The target is a bacterial acylphosphatase: MVKKRMKIRIYGRVQGVSYRFEARTMARYLGVKGLVKNMADGSVYAEAEAGEKALGGFVSWCRKGPDFARVERVETEEMPVQGDDVFDIKL

The starting nanobody, numbered sequentially along its chain: QLQLVESGGGLVQPGGSLRLSCEASGFLISNYPLGWYRQAPGKQRELVAFIKESGRTYYADSVKGRFTISRDNAKNTVYLQMNSLRPEDTAIYYCAALSVKWKSFERYWGKGTPVTVSS

Structure prediction before any mutation:
């Protein structure tokens, strides 16, 4: 399996809506490794590492987010693979 | 027509138990990941329990050890066994099925079943 890693920035009403917990749940479901954290500007930042199909599913979830989130924009950029074993919430 | 119908909610005393059911029609639950969510008054809807097609489960920290999600594929039904209930578990509980495909994500909700935990 060829792995890719994406950095993802999610803008909108996305903090304080359980975004990070649900992102971790979806990542674990899809087999996506990496991290998610809140950013000081109010956005959510994630890195996702998996095969292309799982990455596509994860990014699709990011565009919708939790029920109470209002996602306005999602930016993605490929980055080097890092070999993470888990998906975690970071501070 | 795809439907999820929750049942089993009600009034229960602290320390009590309830078993919620969610019967699906129009699709096979064996083909989808499923979740139980709850929404307390004035709060946001939150995921409390999740089950993959494979049967692997995940739980929010607030319910771990007290709630158990399970399913019966033959009855096309997913369950939430809630033990050691607390007043803060008071909420409307929703069942959901997730469709996660390449570049596509949908979440299908039931109508909810209310649970009240009080003396």
């Amino acid at each position: 399996m060829v792995k890719k890693r994406m950095k993802i920035r999610i803008y909108g009403r996305v903090q304080g809506v359980s975004y990070r917990f649900e992102a971790r749940t979806m990542a674990r479901y899809l087999g996506v490794k990496g991290l998610v954290k809140n950013m000081a500007d109010g956005s959510v930042y994630a890195e996702a590492e998996a095969g292309e199909k799982a990455l596509g599913g994860f990014v699709s979830w990011c565009r919708k987010g939790p029920d109470f989130a209002r996602v306005e924009r999602v930016e993605t950029e490929e980055m080097p693979v890092q070999g993470d074993d888990v998906f975690d919430i970071k501070l | 027509q795809l439907q999820l119908v929750e049942s089993g909610g009600g009034l229960v005393q602290p320390g009590g138990s309830l078993r919620l059911s969610c019967e699906a029609s129009g699709f096979l639950i064996s083909n989808y990941p499923l979740g139980w969510y709850r929404q307390a008054p004035g709060k946001q809807r939150e995921l409390v329990a999740f089950i993959k097609e494979s049967g692997r489960t995940y739980y929010a920290d607030s319910v771990k050890g007290r709630f158990t999600i399970s399913r019966d594929n033959a009855k096309n039904t997913v369950y939430l066994q809630m033990n050691s209930l607390r007043p803060e578990d008071t909420a409307i509980y929703y069942c959901a099925a997730l469709s996660v495909k390449w570049k596509s994500f949908e979440r299908y909700w039931g109508k909810g079943t209310p649970v009240t935990v009080s003396s």

Every structure and binding outcome here comes from prediction, and none has been measured.

What happens with Glu53Asn? The binder's Glu53, in CDR2, rests against the target's Tyr29 and hydrogen-bonds to it.

Prediction: Computed binding goes down, and the starting design remains the running best. The model cannot place this variant reliably. Asparagine is shorter and uncharged, so it may be unable to reproduce glutamate's hydrogen bond.

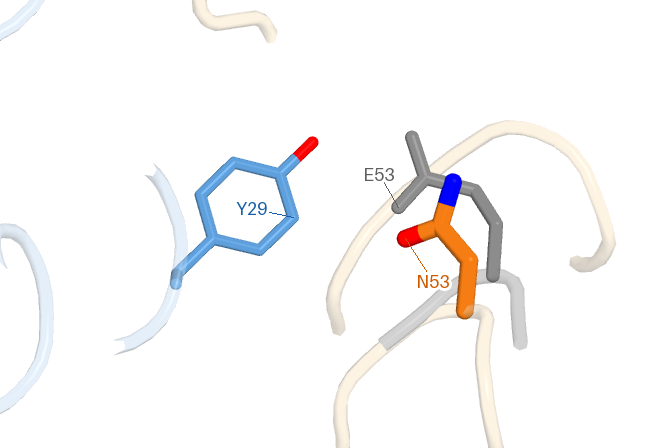
Glu53Asn beside target Tyr29, with the old side chain in gray, the new one in orange and the target in blue. The close-ups each come from a single predicted structure, whose polar contacts are dashed; the text follows the consensus of the predictions, so the two can differ.

How does Pro33Ala fare? This CDR1 proline also lies against the target's Tyr29.

Prediction: The design scores below the running best, with no dependable bound structure. Proline rings often sit well against aromatic rings, and alanine probably offers less surface while loosening the loop.

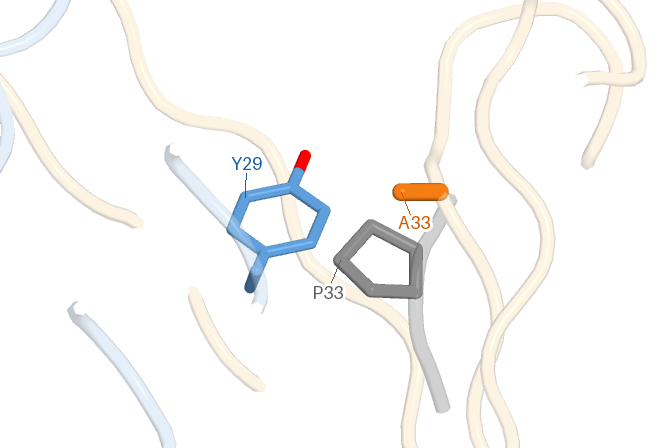
Pro33Ala next to target Tyr29.

What does Phe50Met do? In CDR2, the binder's Phe50 covers Thr25 and Tyr29 on a target helix.

Prediction: Predicted affinity falls, and the binder's placement becomes uncertain. Methionine is still hydrophobic, but a flexible chain may fill this space less well than a flat, rigid ring.

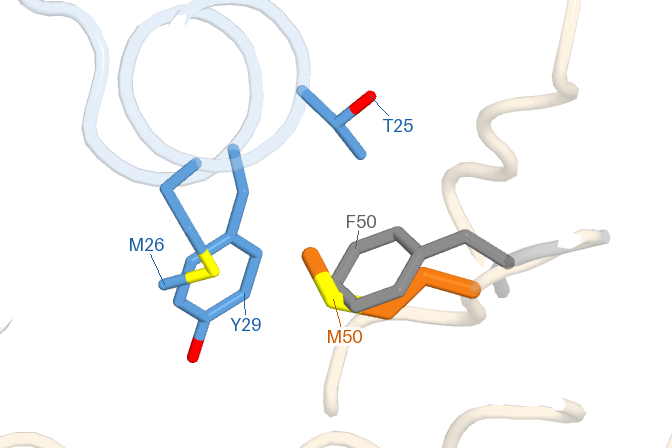
Phe50Met with target Thr25, Met26 and Tyr29.

What about Phe105Val, in CDR3? The phenylalanine lies along the target's Ser60, Trp61 and Lys64, with a backbone hydrogen bond to that lysine.

Prediction: By the model, this design is less likely to bind. No clear complex emerges, but valine is plausibly too small to span the surface the ring covers.

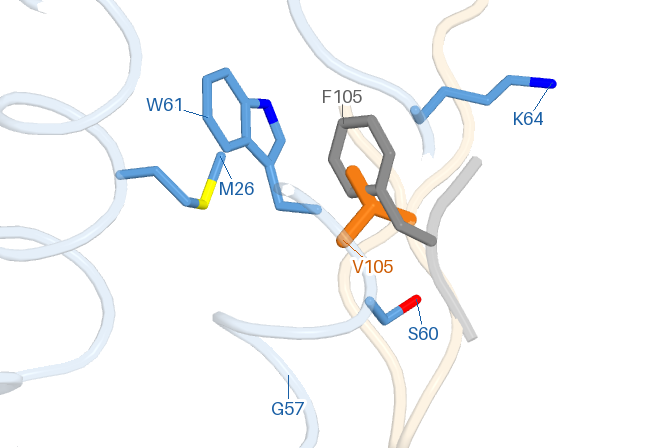
Phe105Val among target Met26, Gly57, Ser60, Trp61 and Lys64.

What if Glu106Gln and Arg107Thr arrive together in CDR3? Glu106 only grazes the target's Lys64, while Arg107 forms a salt bridge with target Glu22 and a hydrogen bond to the backbone of target Gly65.

Prediction: The pair lowers computed binding and leaves the docking unresolved. Arginine has more contacts to lose, but this design cannot separate the effects of the two swaps.

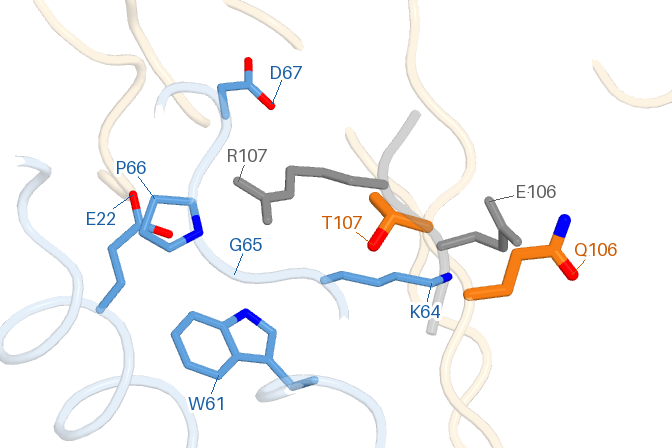
Arg107Thr and Glu106Gln with target Glu22, Trp61, Lys64, Gly65, Pro66 and Asp67.

How does the model respond to Trp102Ser? This CDR3 tryptophan leans on Lys53 and Gly56 in a target helix.

Prediction: Predicted affinity rises, and the design becomes the running best. Serine keeps the contact with target Lys53 and gives up the one with Gly56. The contacts alone do not explain the gain, though a small polar residue may be easier to accommodate here than a bulky ring.

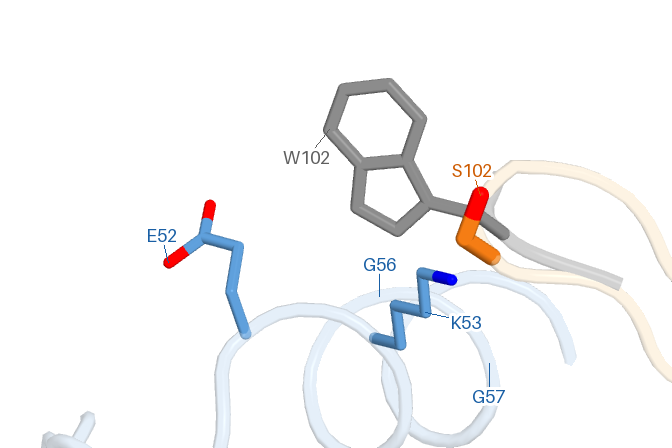
Trp102Ser near target Glu52, Lys53, Gly56 and Gly57.

With Ser102 in place, what does Arg107Trp do? In the running best, the binder's Arg107 hydrogen-bonds to the backbone of target Gly65.

Prediction: Computed binding drops sharply, and the model finds no convincing arrangement. A stiff indole probably cannot reach the target backbone the way arginine's long, flexible side chain does.

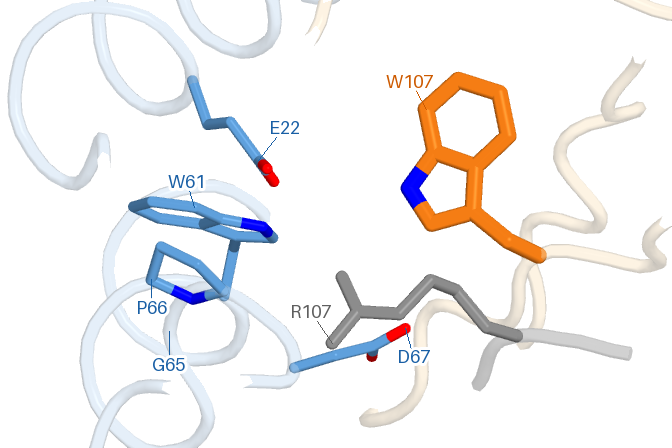
Arg107Trp with target Glu22, Trp61, Gly65, Pro66 and Asp67.

What comes of Glu53Asp? The swap keeps the charge but shortens the binder side chain that touches and hydrogen-bonds to target Tyr29.

Prediction: This design scores far below the running best and has no trustworthy pose. Charge alone seems insufficient, and glutamate's extra carbon may be what brings the carboxylate within reach of the tyrosine.

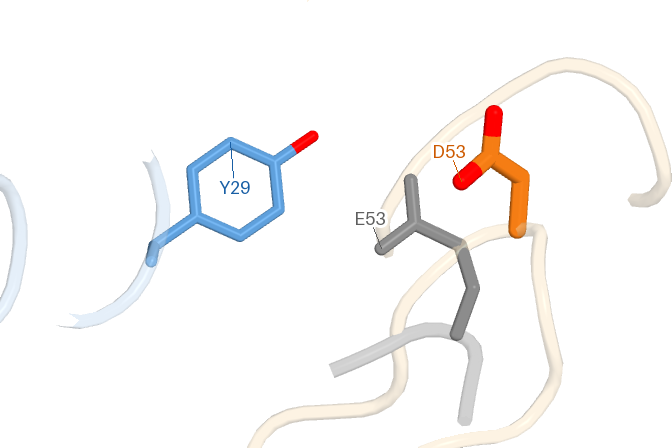
Glu53Asp beside target Tyr29.

And Pro33Asn? It puts a polar amide where the binder's proline meets target Tyr29.

Prediction: The swap is predicted to be very damaging, and the complex is too uncertain to read contacts from. Taken with the alanine result, this suggests that proline's ring shape or its backbone constraint matters here.

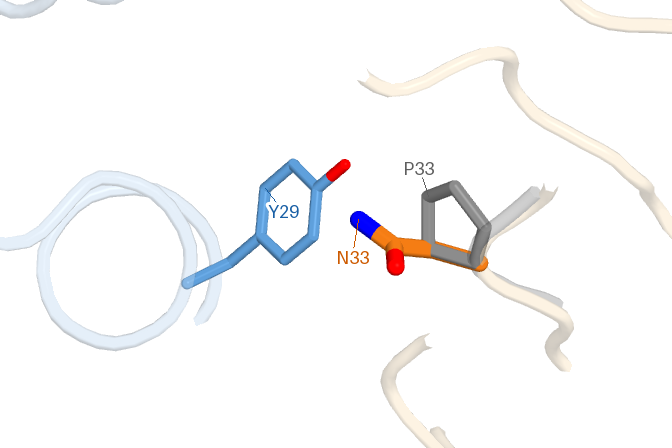
Pro33Asn near target Tyr29, with the variant laid onto the earlier design's pose.

What is the effect of Tyr58Asp? The binder's Tyr58, in CDR2, rests against the target's Arg28.

Prediction: Computed binding goes up, making this the running best. Asp58 forms a salt bridge with target Arg28 and a hydrogen bond to target Thr25. Pairing with the arginine's charge appears to be worth more than laying a ring against it.

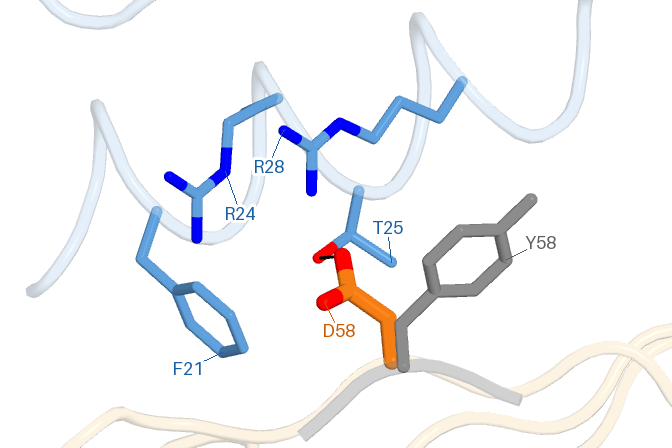
Tyr58Asp with target Phe21, Arg24, Thr25 and Arg28.

On the design carrying Asp58 and Ser102, how do Phe50Val and Ser102Gln fare together? Phe50 contacts the target's Thr25 and Tyr29, and Ser102 contacts its Lys53.

Prediction: The model rates this design much less likely to bind and cannot settle on a pose. Losing the ring at position 50 would fit the methionine result, but glutamine may contribute too.

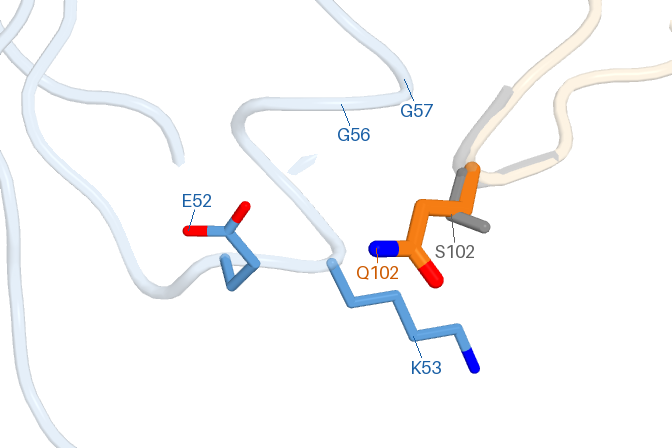
Ser102Gln near target Glu52, Lys53, Gly56 and Gly57.

What does Glu53Pro change? The binder's glutamate still sits against target Tyr29 and hydrogen-bonds to it.

Prediction: Predicted affinity falls. Proline stays in contact with the tyrosine but makes no hydrogen bond. Elsewhere, binder Lys52 gains a hydrogen bond to the backbone of target Arg28, and binder Asp58 a salt bridge with target Arg24. These apparently do not make up for the glutamate.

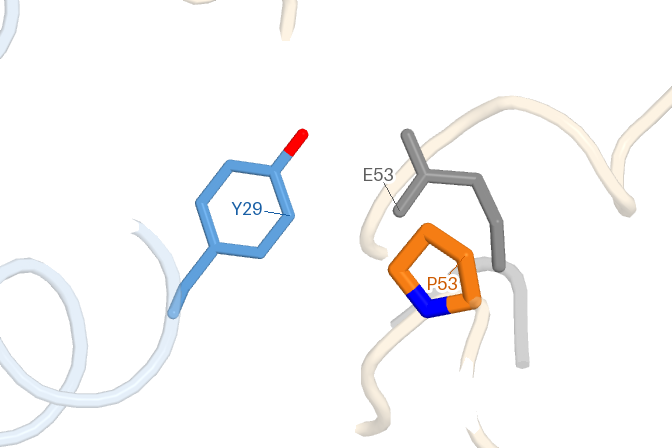
Glu53Pro beside target Tyr29.

How about Glu53Phe, which offers target Tyr29 an aromatic neighbor in place of its hydrogen-bonding partner?

Prediction: Computed binding goes down steeply. The ring touches Tyr29, but the hydrogen bond is gone. Binder Lys52 and Asp58 gain the same contacts as in the proline design, and the binder's Lys64 comes close to the like-charged target Arg24. Nonpolar contact seems a poor substitute for the hydrogen bond, and repulsion may add to the cost.

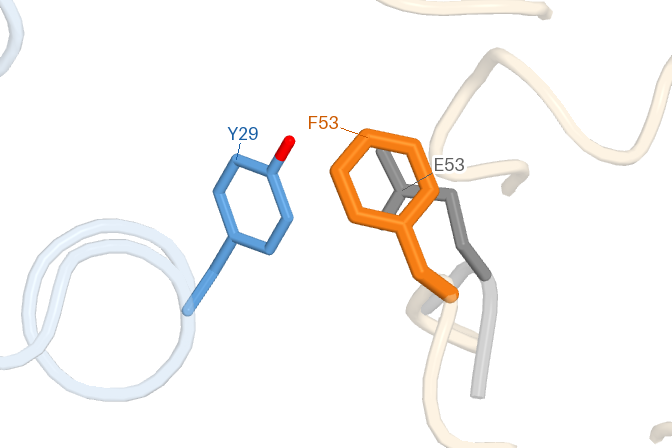
Glu53Phe beside target Tyr29.

Where does Glu53Arg land? It lengthens the binder side chain that hydrogen-bonds to target Tyr29 and reverses its charge.

Prediction: It scores far below the running best. Arginine only brushes the tyrosine, although binder Lys52 again reaches the backbone of target Arg28. The swaps at this position together suggest a need for both glutamate's length and its carboxylate.

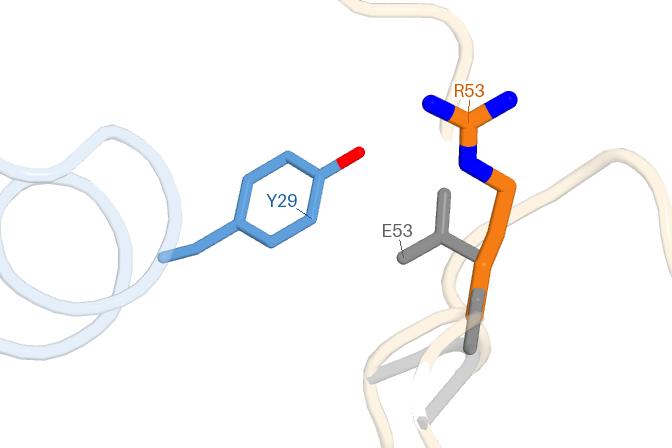
Glu53Arg beside target Tyr29.

What happens when Lys52Ser is paired with Lys101Thr? Lys52, in CDR2, lies against target Tyr29, while Lys101, in CDR3, only skims target Gly56, Gly57 and Ser60.

Prediction: Predicted affinity rises substantially, and both swaps join the running best. Ser52 still touches Tyr29, and Thr101 remains at the fringe. Binder Phe105 picks up a contact with target Met26 and loses its backbone hydrogen bond to target Lys64. Removing two long, positive side chains may ease the approach to helices rich in arginine and lysine, but neither swap can be credited alone.

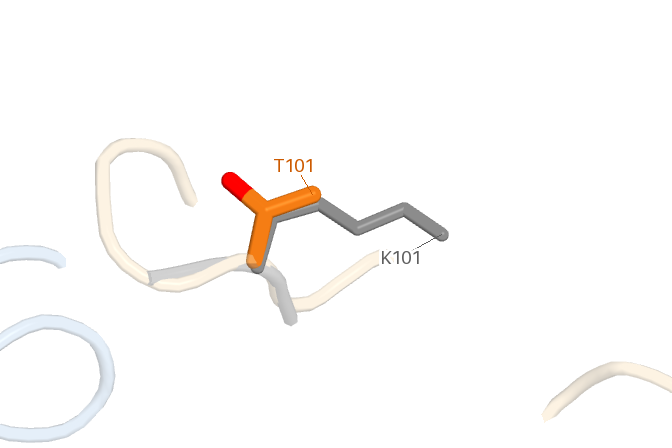
Lys101Thr, with no target residue close enough to be drawn.

How does Arg107Lys compare? In the running best, binder Arg107 forms a salt bridge with target Glu22, hydrogen-bonds to the backbone of Gly65 and rests on Pro66.

Prediction: The design is less likely to bind, by the model. Lysine trades those contacts for a salt bridge with target Asp67. Binder Arg56 gains a hydrogen bond to the backbone of target Arg28, binder Asp58 pairs with target Arg24, and binder Phe105 regains its backbone bond to target Lys64. Even so, lysine's single amine seems unable to replace arginine's broad guanidinium group, which can engage Glu22 and Gly65 at once.

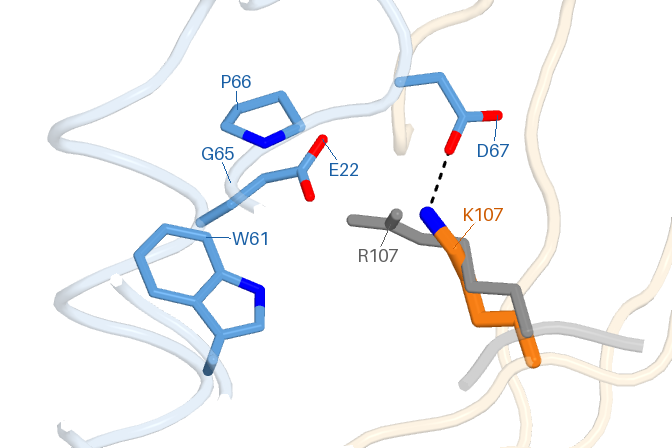
Arg107Lys with target Glu22, Trp61, Gly65, Pro66 and Asp67.

What follows from Arg107Ile, which puts a branched hydrocarbon where the binder's arginine meets target Glu22, Gly65 and Pro66?

Prediction: This swap is predicted to be severely damaging. Isoleucine makes no consistent contact with the target, and neighboring Glu106 loses its salt bridge with target Lys64. A short, nonpolar side chain probably has neither the reach nor the chemistry for this site.

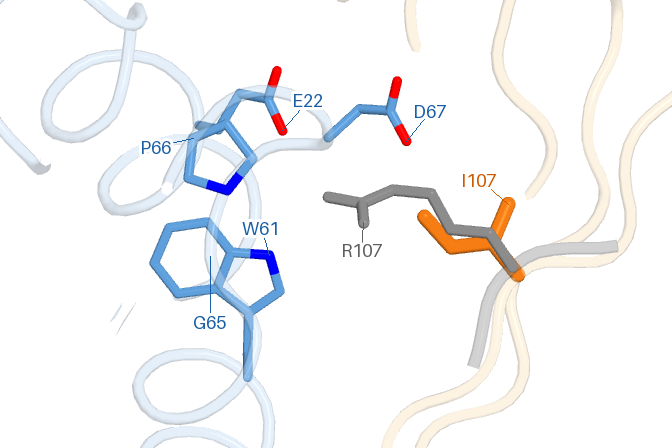
Arg107Ile with target Glu22, Trp61, Gly65, Pro66 and Asp67.

The best design overall carries Lys52Ser, Tyr58Asp, Lys101Thr and Trp102Ser. Its computed binding is far above that of the start, and its interface is modelled with confidence.

Its sequence is: QLQLVESGGGLVQPGGSLRLSCEASGFLISNYPLGWYRQAPGKQRELVAFISESGRTDYADSVKGRFTISRDNAKNTVYLQMNSLRPEDTAIYYCAALSVTSKSFERYWGKGTPVTVSS

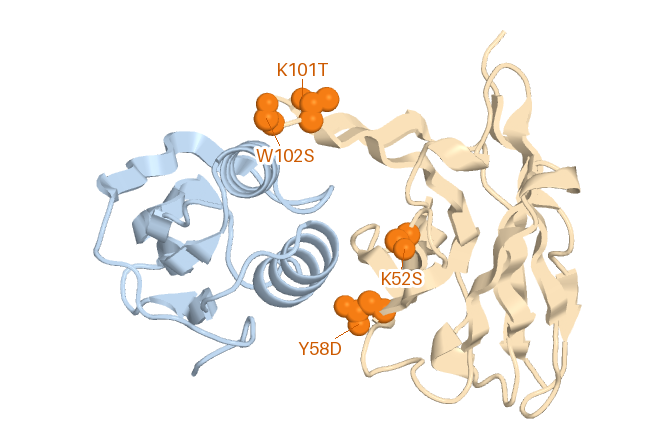
The whole final complex, with the target in pale blue, the binder in pale orange and the side chains that differ from the start as orange spheres.

The predictions favor a binder that surrounds the target's Tyr29 with a proline at position 33, an aromatic ring at 50 and a hydrogen-bonding glutamate at 53. Along the same target helix, they prefer aspartate to tyrosine at binder position 58, where it meets Arg28 and Thr25. In CDR3, they favor a large hydrophobic ring at 105, against target Met26, Ser60, Trp61 and Lys64, and an arginine at 107 to link target Glu22 with the Gly65 backbone.

Other modelled contacts go untested by these swaps. Binder Val100 sits among target Met26, Tyr29, Leu30 and Gly57, and the CDR3 backbone hydrogen-bonds to target Ser60. The framework takes part as well, with Leu47 and Ala60 against target Phe21, Gln44 against target Val17 and Phe68, and Arg45 and Trp109 at target Asp67.

The predictions also favor serine over tryptophan at binder position 102, and small, neutral residues over lysines at 52 and 101, at least as a pair. They argue against giving up the rings at 33, 50 and 105, and against replacing Glu53 or Arg107, even with a residue of the same charge.